# Substitutions in an antibody Fv against a Propionibacteriales monooxygenase

The target was an antibiotic biosynthesis monooxygenase from Propionibacteriales, possibly a single domain of it. The site was a mostly helical surface with an adjoining loop.

Target sequence: MLVISRFRYDEDLADRAQAELESCVSHLSLCTGYLRGTIARALDDQTLWVLTTSWEHVGAYRRAMSSYQIKMHVVPLLSYAIDEPSAYEVIFGEGATVPNEVKARGDDS

Starting Fv: VH: QVQLQQSGAELVKPGASVKLSCKASGYSITTRFMQWVKQRPGQGLEWIGEILAMADVVNYNQKFKGKATLTVDTSSSTAYMQLSSLTSEDSAVYYCANIHYGVMYWGQGTTLTVSS VL: DVVMTQTPLSLPVSLGDQASISCRSSQSLYNSKDKDALHWYLQKPGQSPKLLIYKVSNRFSGVPDRFSGSGSGTDFTLKISRVEAEDLGVYFCSQIGDTPITFGGGTKLEIK

Binder residues carry H: or L: for the heavy or light chain and are numbered sequentially along each; target residues have no prefix. All structures were computed, and each effect came from comparing modelled interfaces rather than from measurement.

Round 1. Against the target, H:F33A+H:D56E+H:N59Y made for a far worse predicted binder. Originally, H:F33 in CDR-H1 lay against M65, K71 and V75, while in CDR-H2, H:D56 formed a salt bridge with R62 and H:N59 a hydrogen bond with S66. The variant could not be placed reliably. Removing the ring may have left a cavity, but the other substitutions could have contributed.

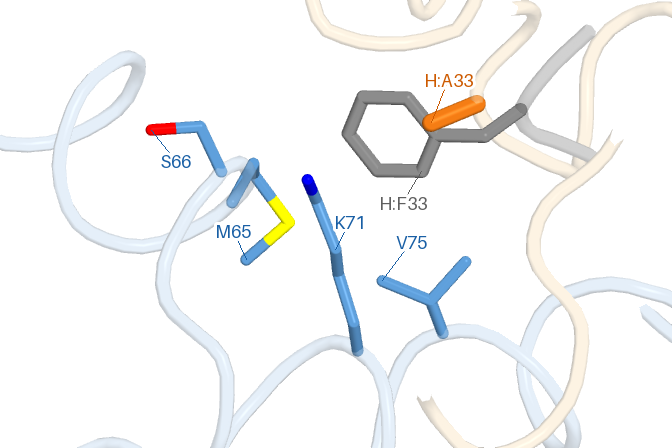
H:F33A is shown with M65, S66, K71 and V75, with the old side chain gray, the new one orange and target residues blue. Only one of the repeated predictions is pictured each time, with dashes for its possible hydrogen bonds; a bond that most other predictions lack is treated as absent in the text.

Round 2. Within the starting binder, H:F33W increased predicted affinity. Tryptophan kept the contacts with M65, K71 and V75, reached S66 and formed a hydrogen bond to the M65 backbone. Its larger ring and NH donor probably suited a patch that offers both nonpolar surface and a backbone carbonyl. The substitution was carried forward.

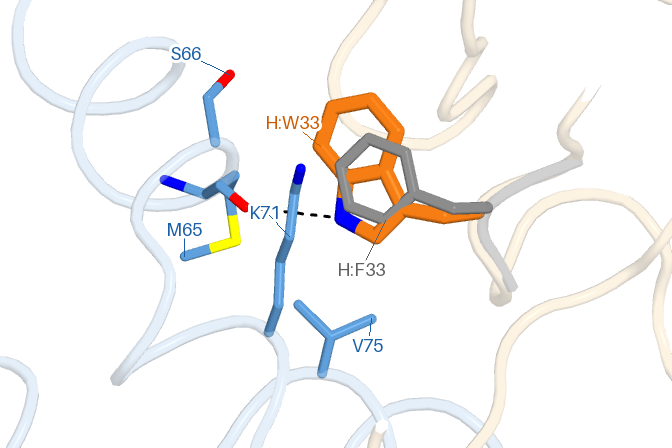
H:F33W is shown with M65, S66, K71 and V75.

Round 3. After H:E50R+H:L52V+L:D34T, the Fv was expected to bind far more loosely than the best design so far. In CDR-H2, H:E50 had formed a salt bridge with K71 and H:L52 had rested on M65; L:D34 in CDR-L1 had hydrogen-bonded to the target's H73. No dependable complex emerged. Repulsion between the new arginine and K71 was a plausible cause, though it was not tested alone.

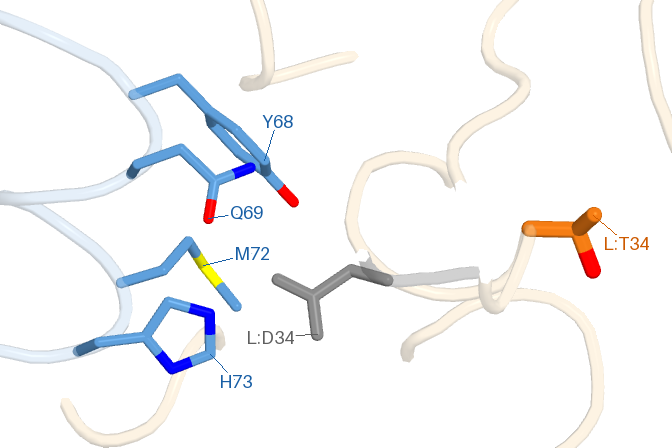
L:D34T is overlaid on the earlier design's pose, near target Y68, Q69, M72 and H73.

Round 4. The combination H:L52Y+H:M54I+H:H100P greatly worsened modelled binding. H:Y52 retained M65 and reached V75, but H:I54 gave up methionine's contact with L78 and only grazed S86. In CDR-H3, histidine had lain against P76 and Y80 and hydrogen-bonded to the latter, whereas proline merely brushed M72. These losses apparently outweighed anything the tyrosine added.

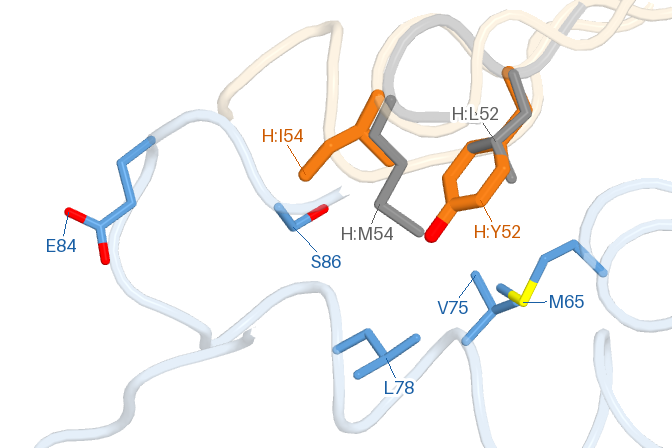
H:M54I and H:L52Y are shown with M65, V75, L78 and S86.

Round 5. Introduced into the best design so far, H:L52E+H:H100R+H:G102Y was a large setback for predicted binding. It replaced the leucine on M65, the histidine on P76 and Y80, and a CDR-H3 glycine that skimmed M72. The new contacts could not be established. A charge beside nonpolar M65 or crowding at H:102 could each have been responsible.

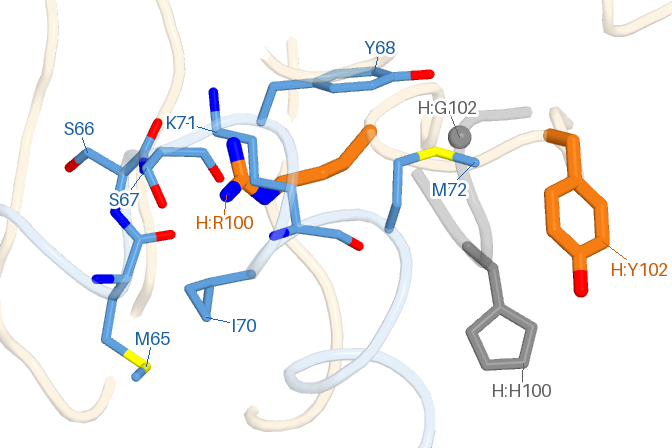
H:H100R and H:G102Y are overlaid on the earlier design's pose, near M65, Y68, K71 and M72.

Round 6. L:K33D made for an essentially unchanged binder in the predictions. This CDR-L1 lysine had only glancing contact with the target's L30 and Q69, and aspartate made no persistent contact. Tolerance of a reversed charge suggested a peripheral position. The substitution was not retained.

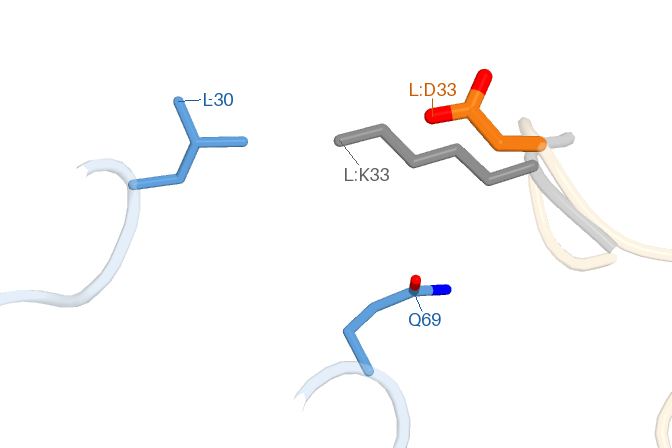
L:K33D is shown with target L30 and Q69.

Round 7. The H:T31N+H:V57G+H:Y101F change sharply decreased computed affinity. In CDR-H1, H:N31 kept threonine's contact with S79 and added a hydrogen bond to the L78 backbone, while neighbouring H:T30 gained one to D83. H:F101 stayed on P76, as tyrosine had, but H:G57 lost most of valine's contact with R62. That loss, or a more flexible CDR-H2, may have mattered, although the contacts did not readily explain so large a decline.

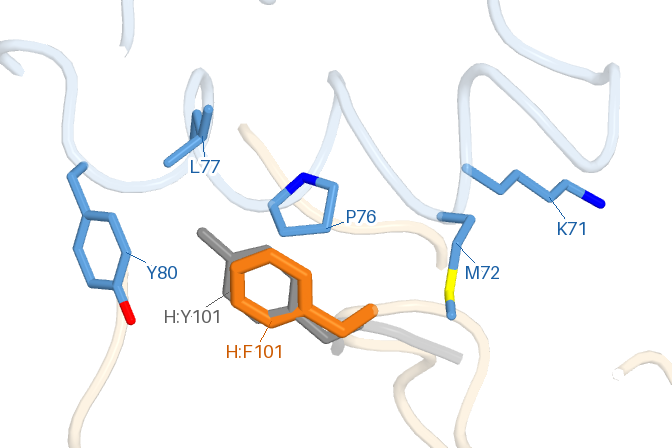
H:Y101F is shown with M72, P76 and Y80.

Round 8. After H:S28R+H:I99E+L:S32D, the Fv was predicted to bind tighter. Serine at H:28 in CDR-H1 had hydrogen-bonded to D83; the longer arginine lay along D83 and bonded to the backbones of S79 and A81. In CDR-H3, H:E99 lightly touched K71, where isoleucine had made no lasting contact. Position L:32 stayed clear of the target, and H:H100 lost its hold on Y80. Arginine's reach and better charge matching may explain the gain, but no substitution was isolated. All three were carried forward.

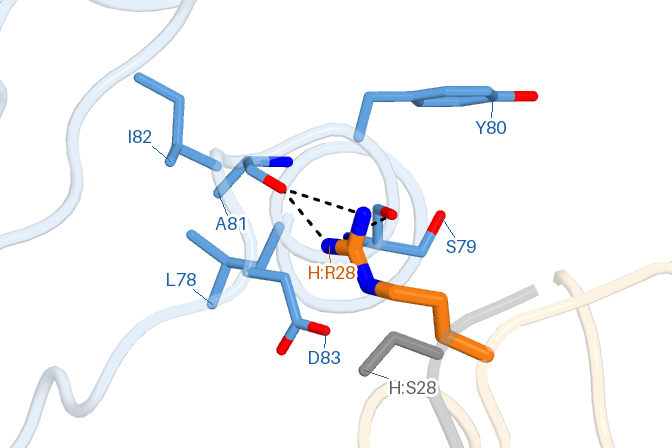
H:S28R is shown with S79, A81 and D83.

Round 9. Next came H:E50L+H:M54A+H:G102A, which greatly worsened predicted binding. The replaced residues had supplied the salt bridge to K71, packing against L78, and faint contact with K71 and M72, respectively. The variant's placement was uncertain. Leucine cannot pair with a charge and alanine lacks methionine's reach, so the first two substitutions were plausible causes.

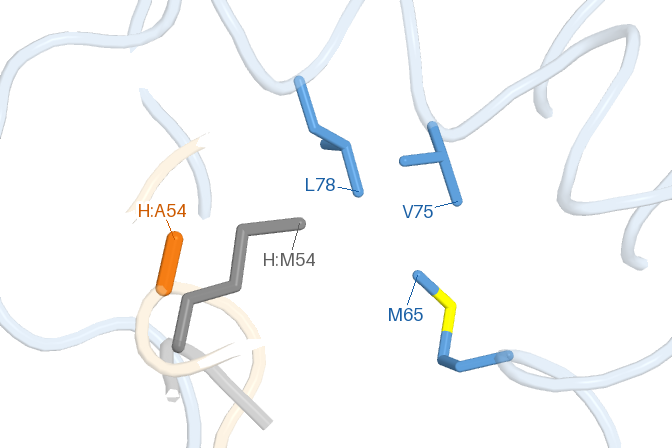
H:M54A is shown with M65, V75 and L78.

Round 10. Introduced together, H:E50R+H:A55G+H:Y101G were a severe setback for modelled binding. Previously, H:E50 had paired with K71, H:A55 in CDR-H2 had met Y61, and H:Y101 had covered P76. No reliable arrangement was found. Arginine again put a positive charge where K71 had had an acidic partner, and the glycines probably removed packing and loosened their loops.

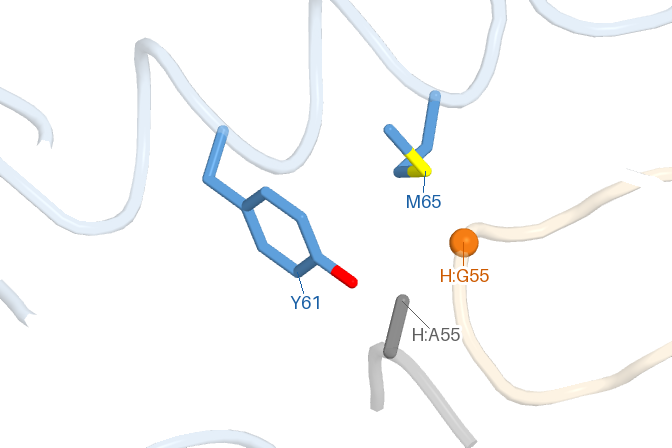
H:A55G is shown with Y61 and M65.

Round 11. Against the target, H:W33Y+H:N59T+L:I96W made for a much poorer predicted binder. H:Y33 preserved the hydrogen bond to the M65 backbone and the K71 contact, but no longer packed against M65 or S66. H:T59 still bonded to S66. In CDR-L3, L:W96 only grazed Y68 and K71, whereas isoleucine had sat against Y68. Elsewhere, H:E50 gained a hydrogen bond to S66, H:M54 reached S79 and H:L52 moved from M65 to V75, while H:A55 lost Y61 and H:H100 lost P76. Keeping the hydrogen bonds apparently could not make up for the disturbed packing.

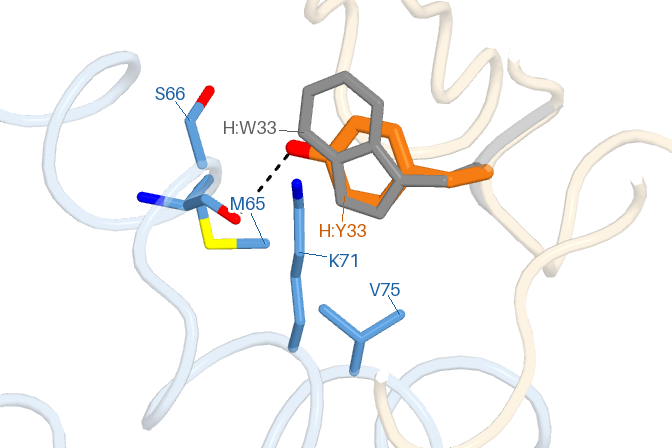
H:W33Y is shown with M65, S66, K71 and V75.

Round 12. Within the binder, H:D56W+H:E99S+H:Y101K decreased predicted affinity. H:W56 kept a backbone hydrogen bond with R62 but lost the salt bridge, and H:S99 no longer reached K71. H:K101 still lay against P76. Removing two acids and adding a base probably made a poorer match for the site's positive side chains.

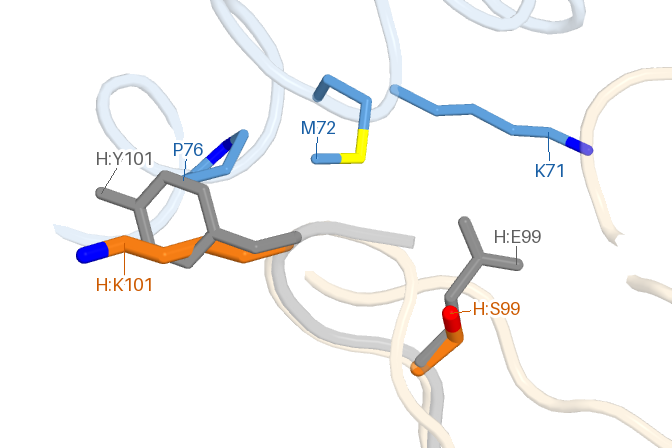
H:Y101K and H:E99S are shown with K71, M72 and P76.

Round 13. After H:G102A+L:D34K+L:T99L, tighter binding was expected. H:A102 nestled against Y68, K71 and M72, where glycine had only skimmed the last two, and H:E99 now packed against K71. L:K34 lost aspartate's hydrogen bond to target H73 and brushed Y68 and Q69. In CDR-L3, L:L99 lightly met S66 and K71, where threonine had had no stable contact. The alanine methyl may have filled a small gap, although it was never tested alone and had also been part of the unfavorable round 9. All three were carried forward.

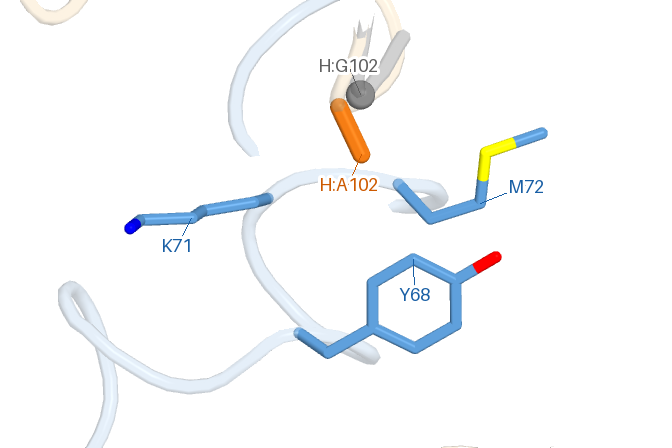
H:G102A is shown with Y68, K71 and M72.

Round 14. The combination H:E50N+H:A55T+L:D36N greatly worsened computed binding. H:E50 had paired with K71, H:A55 had rested on Y61, and L:D36 in CDR-L1 had grazed Y68. The variant had no trustworthy binding geometry. Loss of the charge facing K71 was again a possible cause, as was crowding of Y61 by the branched threonine.

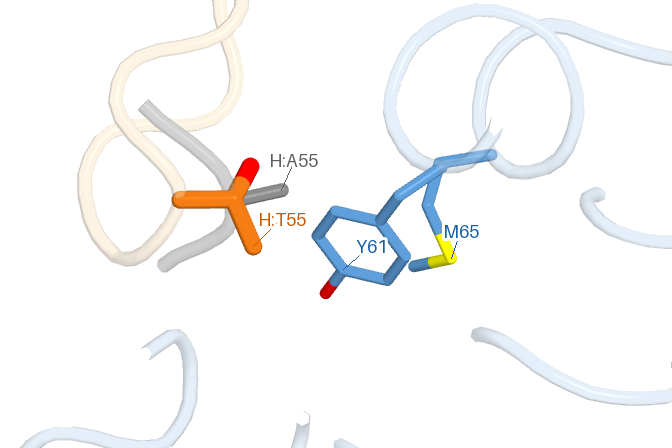
H:A55T is overlaid on the earlier design's pose, near Y61 and M65.

Round 15. Introduced into the best design so far, H:W33M+H:A102Y+L:K55W was a major setback for predicted binding. It removed the indole bonded to the M65 backbone, the alanine among Y68, K71 and M72, and a CDR-L2 lysine lying against M72. New contacts could not be assigned with confidence. Methionine lacks the indole's donor, and, as in round 5, tyrosine may have been too large for H:102.

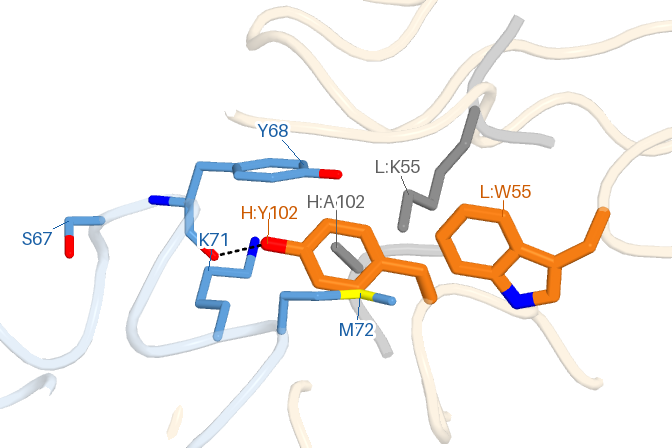
H:A102Y and L:K55W are shown with S67, Y68, K71 and M72.

Round 16. H:E50Q+H:Y101N+L:D36P made for a far weaker modelled binder. Glutamine reduced the K71 salt bridge to a hydrogen bond, H:N101 kept P76 but lost tyrosine's contact with M72, and L:P36 gave up a slight touch on Y68. Because glutamine is close to glutamate in shape, the result was consistent with a need for charge at H:50, though the other losses may have contributed.

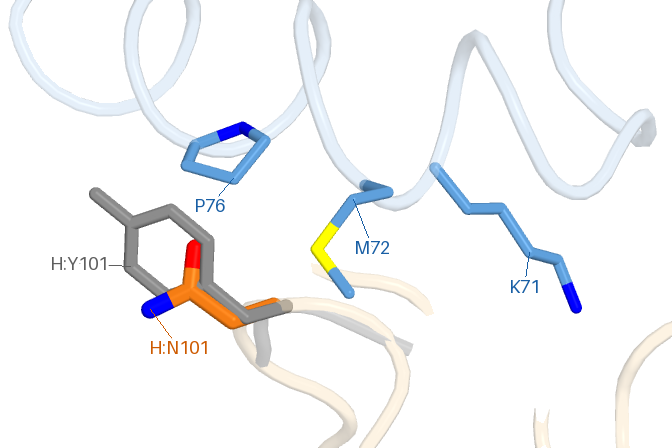
H:Y101N is shown with K71, M72 and P76.

The best design overall came from round 13 and was predicted to bind far better than the start. It carried H:S28R+H:F33W+H:I99E+H:G102A+L:S32D+L:D34K+L:T99L.

Final Fv: VH: QVQLQQSGAELVKPGASVKLSCKASGYRITTRWMQWVKQRPGQGLEWIGEILAMADVVNYNQKFKGKATLTVDTSSSTAYMQLSSLTSEDSAVYYCANEHYAVMYWGQGTTLTVSS VL: DVVMTQTPLSLPVSLGDQASISCRSSQSLYNDKKKDALHWYLQKPGQSPKLLIYKVSNRFSGVPDRFSGSGSGTDFTLKISRVEAEDLGVYFCSQIGDLPITFGGGTKLEIK

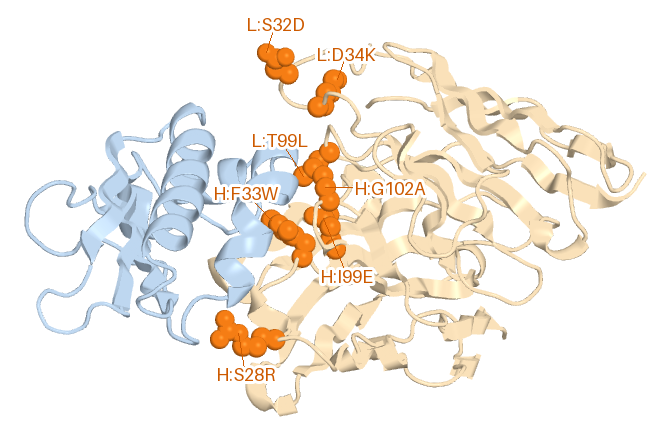
The final complex is shown with the target pale blue, the binder pale orange and side chains that differ from the start as orange spheres.

The predictions favored acidic side chains opposite the target's basic ones. In the final model, H:E50 and H:E99 both formed salt bridges with K71, and H:D56 with R62. They also favored tryptophan at H:33, the only gain shown in isolation, which combined broad packing with a hydrogen bond to the M65 backbone. Evidence from combined substitutions supported a long hydrogen-bond donor at H:28, reaching S79 and A81, and a small nonpolar residue at H:102.

Around these positions, the preferred design kept nonpolar or aromatic packing: H:L52 on M65, H:M54 on L78, H:A55 on Y61, H:V57 on R62, H:H100 and H:Y101 on P76, and L:A37 and L:I96 on Y68. The changes to avoid, all inferred from combinations, were neutralizing or reversing the acids, especially H:E50, shrinking H:W33, placing bulky rings at H:102 or L:96, and trimming packing residues to glycine.